Variants of a minibinder against an archaeal NUDIX domain-containing protein

The target is a NUDIX domain-containing protein from Archaea.

Target sequence: MALVKVVVVLARIYPERPLVGVGGVVFNGGKVLIVKRGSEPSYGRWSIPGGLVNLGETAAEACAREVAEETGIIVKVGEVVDVCDYIERDDDGRVRFHYVIIDFLAEPVGGSLRAGSDALDAKFVDVEELMNYDFTRTTRKVFAKLGWLKE

Starting binder sequence: SAEQRGERLARRLEEAIARGSPEADRLTIQVSRILAREFFRLRRNLGKIPADVLDFVRPALEFKRDALARAGGNPDAREAYDALEDILNQ

All structures and effects on binding are computed, not measured.

(1) The binder swaps p.Arg41Glu, p.Val57Glu and p.Lys64Gly are predicted to impair binding severely relative to the starting design, which remains the incumbent. Arg41, on binder helix 2, hydrogen-bonds to the backbone of target Leu10, Ile13 and Tyr14. On helix 3, Val57 meets target Val6 and Leu10, and Lys64 grazes target Leu3. The variant cannot be placed reliably, plausibly because glutamate cannot donate those bonds and brings charge to a nonpolar surface.

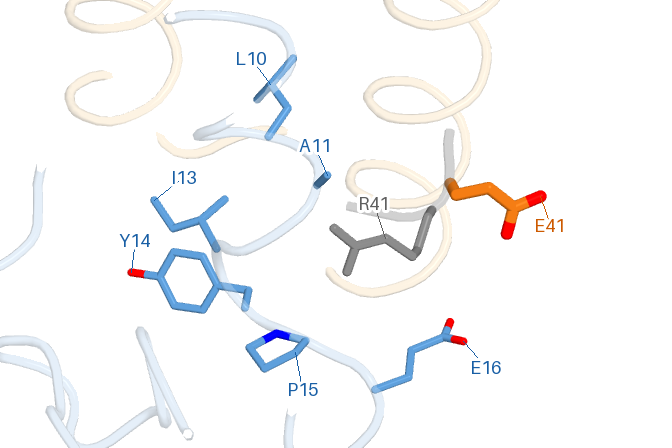
The p.Arg41Glu swap, overlaid on the incumbent's pose near target Leu10, Ile13 and Tyr14, with the old side chain gray, the new one orange and target residues blue. These views use one predicted model apiece and draw its polar contacts as dashes; the discussion ignores those that don't recur across predictions.

(2) The calculation strongly disfavors p.Glu14Arg with p.Leu46Met. In the incumbent, Glu14 on helix 1 hydrogen-bonds to the backbone of target Met1 and Val4, while Leu46 on helix 2 rests against target Tyr14 and Arg94. No dependable complex emerges. Arginine probably cannot replace glutamate as a hydrogen-bond acceptor, although either swap could be responsible.

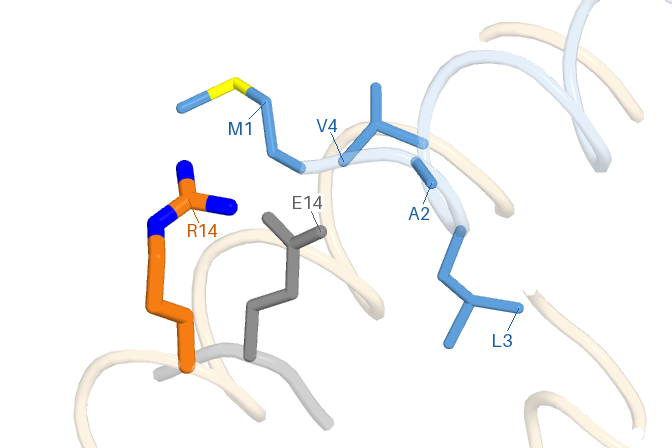
The p.Glu14Arg swap beside target Met1 through Val4.

(3) A variant carrying p.Ala10Arg and p.Ala60Ile is predicted to bind far worse. Binder Ala10, on helix 1, sits against target Val4 and Val7, and Ala60, on helix 3, just reaches target Leu3 and Val6. Larger side chains may crowd the target's N-terminal helix, but the variant's placement is too uncertain to confirm this.

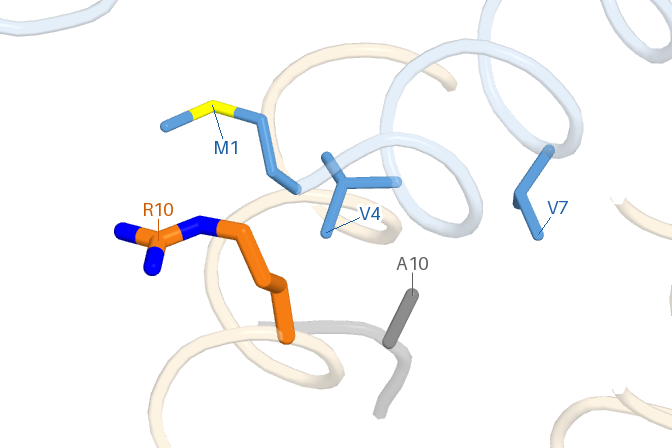
The p.Ala10Arg swap, overlaid on the incumbent's pose near target Met1, Val4 and Val7.

(4) With p.Glu7Lys and p.Ala71Gln, the modelled interface improves, and both swaps enter the incumbent. Lys7, on binder helix 1, keeps glutamate's contact with target Val8 and adds Val4. Binder Arg11 gains a salt bridge to target Asp118, while binder Leu35 loosens from target Val7. Loop position 71 has no stable target contact before or after. A more positive helix 1 may suit the acidic Asp118, though neither swap is tested alone.

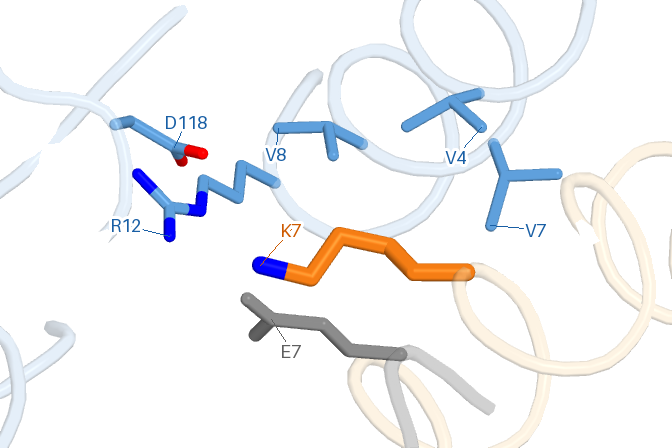
The p.Glu7Lys swap with target Val4, Val8, Arg12 and Asp118.

(5) The pair p.Glu3Gln and p.Leu42Val is computed to be unfavorable. On binder helix 1, Gln3 still touches target Ala11 but lacks glutamate's salt bridge to target Arg12. On helix 2, the shorter Val42 retains target Tyr14 and loses Ile13. Binder Asn45 also shifts its hydrogen bonding from target Glu16 to the neighboring backbone. The lost charge pair is a plausible cost.

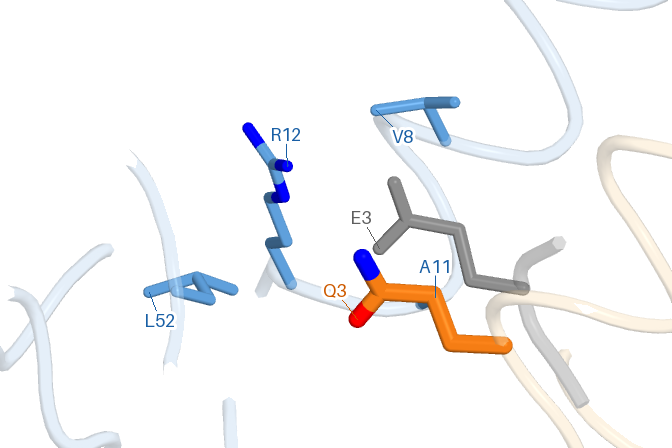
The p.Glu3Gln swap near target Ala11 and Arg12.

(6) The modelled interface deteriorates sharply with p.Glu14Leu, p.Asp52Leu and p.Phe56Trp. The incumbent's Glu14 hydrogen-bonds to the backbone of target Leu3. On helix 3, Asp52 forms a salt bridge with target Arg96, and Phe56 covers target Lys5, Val6 and Val9. The variant finds no convincing binding mode. Leucine can make neither polar interaction, and tryptophan may fit poorly.

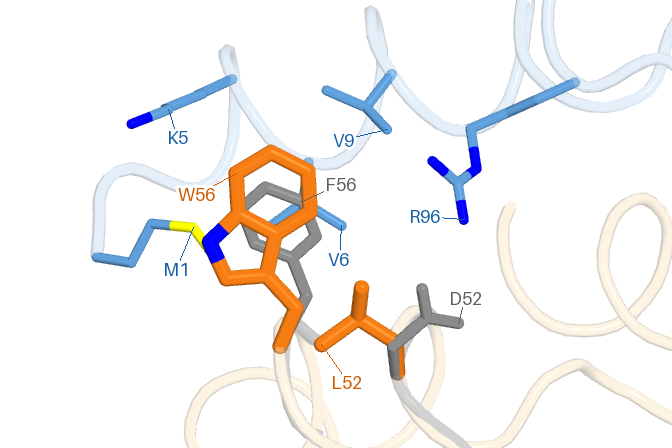
The p.Phe56Trp and p.Asp52Leu swaps, overlaid on the incumbent's pose near target Lys5, Val6, Val9 and Arg96.

(7) Combining p.Leu35Met, p.Arg41Lys and p.Phe56Asn is predicted to impair binding greatly. Leu35, on binder helix 2, only skims the target helix, whereas binder Arg41 and Phe56 are closely engaged. No reliable arrangement is obtained, so the explanation is tentative: lysine keeps the charge without arginine's spread of hydrogen-bond donors, and asparagine lacks phenylalanine's broad nonpolar face.

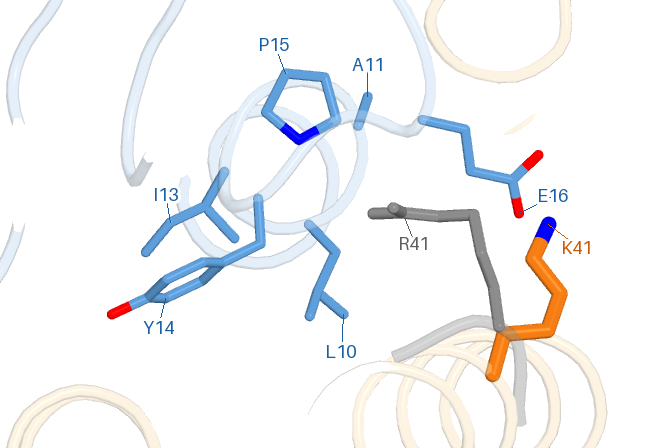
The p.Arg41Lys swap with target Leu10, Ile13, Tyr14 and Glu16.

(8) Together, p.Glu3Asn, p.Ala10Leu and p.Phe56Trp are heavily disfavored by the calculation. Binder Asn3 forfeits the salt bridge to target Arg12, binder Leu10 adds target Val7, and Trp56 trades target Lys5 for Met1. Binder Glu14 loses its backbone bond to target Leu3, and binder Lys7 replaces Arg11 as the partner of target Asp118. These shifts suggest that added bulk disturbs the seating of the target helix.

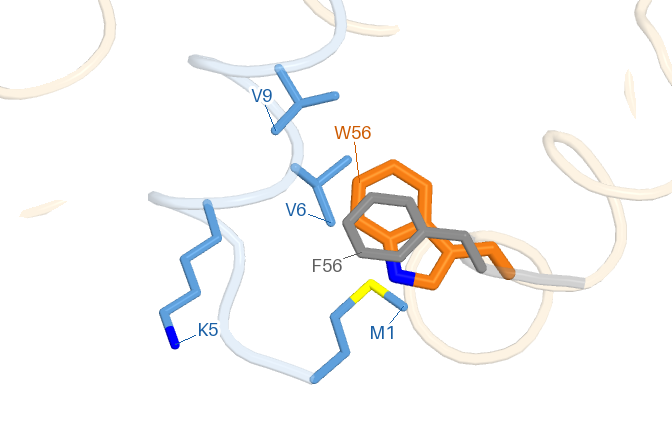
The p.Phe56Trp swap among target Met1, Lys5, Val6 and Val9.

(9) The single swap p.Lys64Leu is predicted to improve binding and is carried forward. Where lysine only brushes target Leu3, leucine on binder helix 3 packs against it, probably because a nonpolar partner suits that side chain better than a charged one. Binder Leu35 also engages target Val6 and Val7, while binder Lys7 releases target Val4 and binder Val31 releases target Leu3.

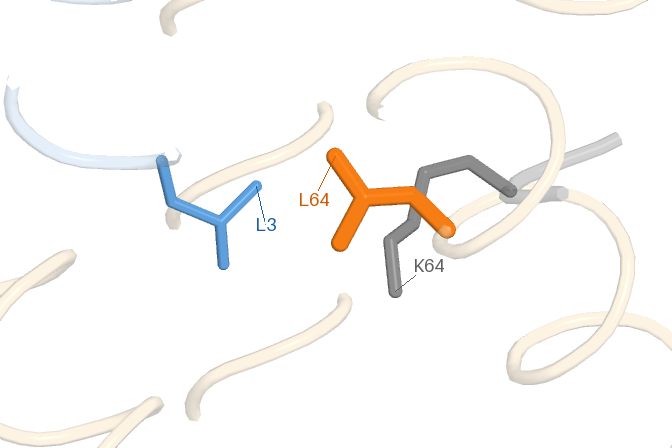
The p.Lys64Leu swap beside target Leu3.

(10) Predicted binding is essentially unchanged by p.Glu38Gln and p.Leu42Ile, so the incumbent stands. On binder helix 2, Gln38 keeps target Leu10 and adds Ala11, while Ile42 gives up close packing with target Ile13 and Tyr14. Binder Val53 picks up Tyr14, so gains and losses may cancel.

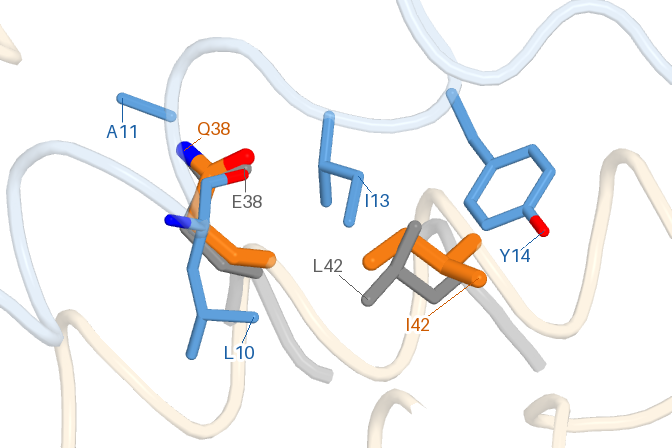
The p.Glu38Gln and p.Leu42Ile swaps with target Leu10, Ala11, Ile13 and Tyr14.

(11) With p.Ala10Gly and p.Phe56Lys, the design is predicted to bind worse. Binder Ala10 fits against target Leu3 and Val4, but glycine scarcely reaches Val4. Binder Lys56 abandons target Lys5, Val6 and Val9 for a glancing contact with Met1. Both swaps remove nonpolar packing, and glycine may also destabilize helix 1.

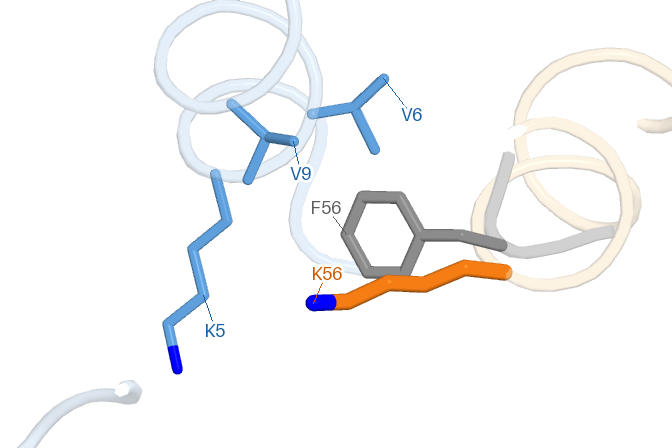
The p.Phe56Lys swap near target Lys5, Val6 and Val9.

(12) The set p.Leu13Lys, p.Glu14Asp and p.Glu38Met is computed to be roughly neutral and is not retained. Lys13, on binder helix 1, preserves contact with target Leu3, presumably through its aliphatic stem. The shorter Asp14 loses the backbone bond and packing at that residue. Binder Met38 adds target Ala11 to Leu10, perhaps compensating.

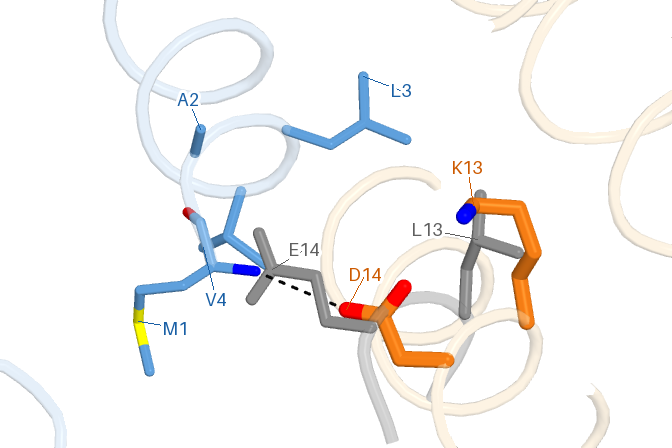
The p.Glu14Asp and p.Leu13Lys swaps beside target Met1 through Val4.

(13) The calculation favors p.Leu35Ile, p.Phe39Leu and p.Val57Ser, and all three join the incumbent. On binder helix 2, Ile35 keeps target Val7 but loses Val6, and Leu39 meets target Leu10 as phenylalanine does. Binder Ser57 largely withdraws from target Val6 and Leu10, while binder Ala60 settles against Val6. Some contacts with target Ile13 and Glu16 also disappear, including binder Arg44's salt bridge. The contacts do not readily explain the gain.

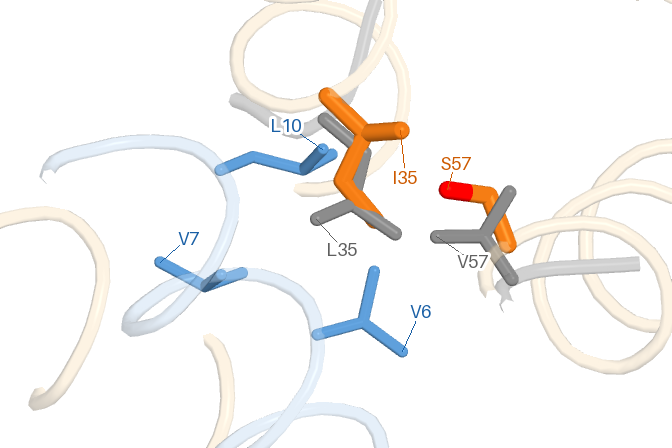
The p.Leu35Ile and p.Val57Ser swaps around target Val6, Val7 and Leu10.

(14) On its own, p.Arg41Met is predicted to impair binding. Methionine loses arginine's hydrogen bonds to the backbone of target Leu10, Ile13 and Tyr14 and only grazes target Glu16. This trial isolates position 41 and, consistent with the glutamate and lysine variants, suggests that the end of the target helix and the following loop suit a guanidinium group.

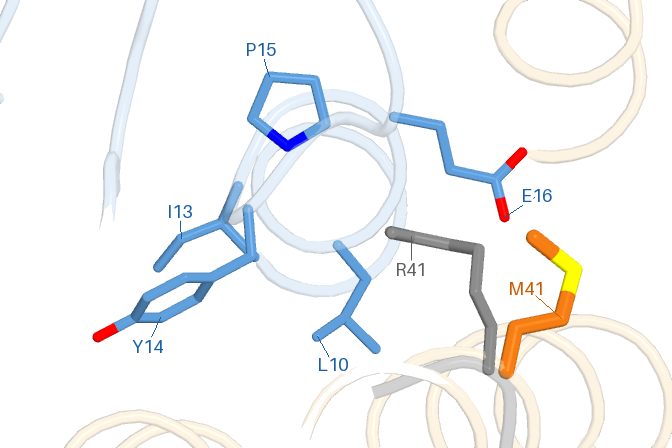
The p.Arg41Met swap with target Leu10, Ile13, Tyr14 and Glu16.

(15) The modelled interface deteriorates with p.Glu38Val and p.Phe56Val. Binder Val38 maintains contact with target Leu10, but Val56 loses target Lys5 and hardly reaches Val6 and Val9. Binder Arg41 also loses its backbone bonds to target Leu10 and Ile13. Valine appears too short to replace the ring, although both swaps may contribute.

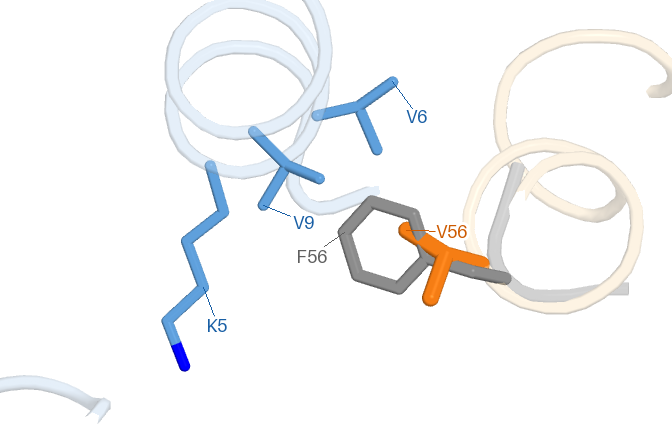
The p.Phe56Val swap near target Lys5, Val6 and Val9.

The best design comes from trial 13 and is predicted to bind far better than the start, with a confidently modelled interface. It carries p.Glu7Lys, p.Leu35Ile, p.Phe39Leu, p.Val57Ser, p.Lys64Leu and p.Ala71Gln.

Final binder sequence: SAEQRGKRLARRLEEAIARGSPEADRLTIQVSRIIARELFRLRRNLGKIPADVLDFSRPALEFLRDALARQGGNPDAREAYDALEDILNQ

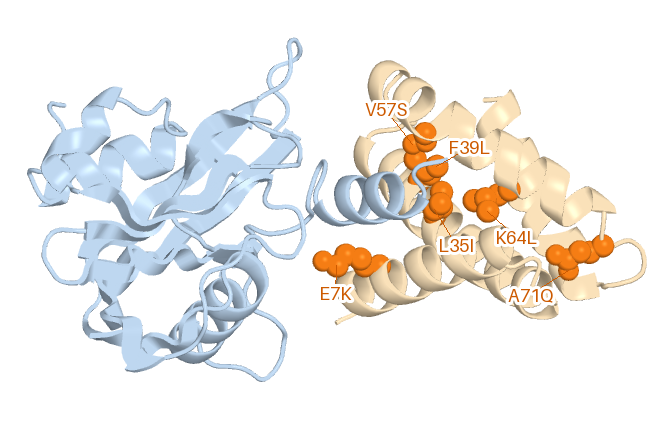
The final complex, with the target pale blue, the binder pale orange and side chains that differ from the start as orange spheres.

The predictions favor a binder that lines the target's N-terminal helix with well-fitting nonpolar side chains: Leu64 against target Leu3, Phe56 across target Lys5, Val6 and Val9, Ile35 and Leu39 alongside, and small alanines at 10 and 60. Around this core, they favor binder Arg41 and Glu14 bonding to backbone at opposite ends of that helix, acidic residues at 3 and 52 facing target Arg12 and Arg96, and lysine at 7. Binder positions 13 and 38 appear more tolerant. Variants that replace Arg41 or Phe56, enlarge the alanines, or remove the negative charge at 3, 14 or 52 are disfavored. Only the preferences at 41 and 64 rest on single swaps; the rest are inferred from combinations.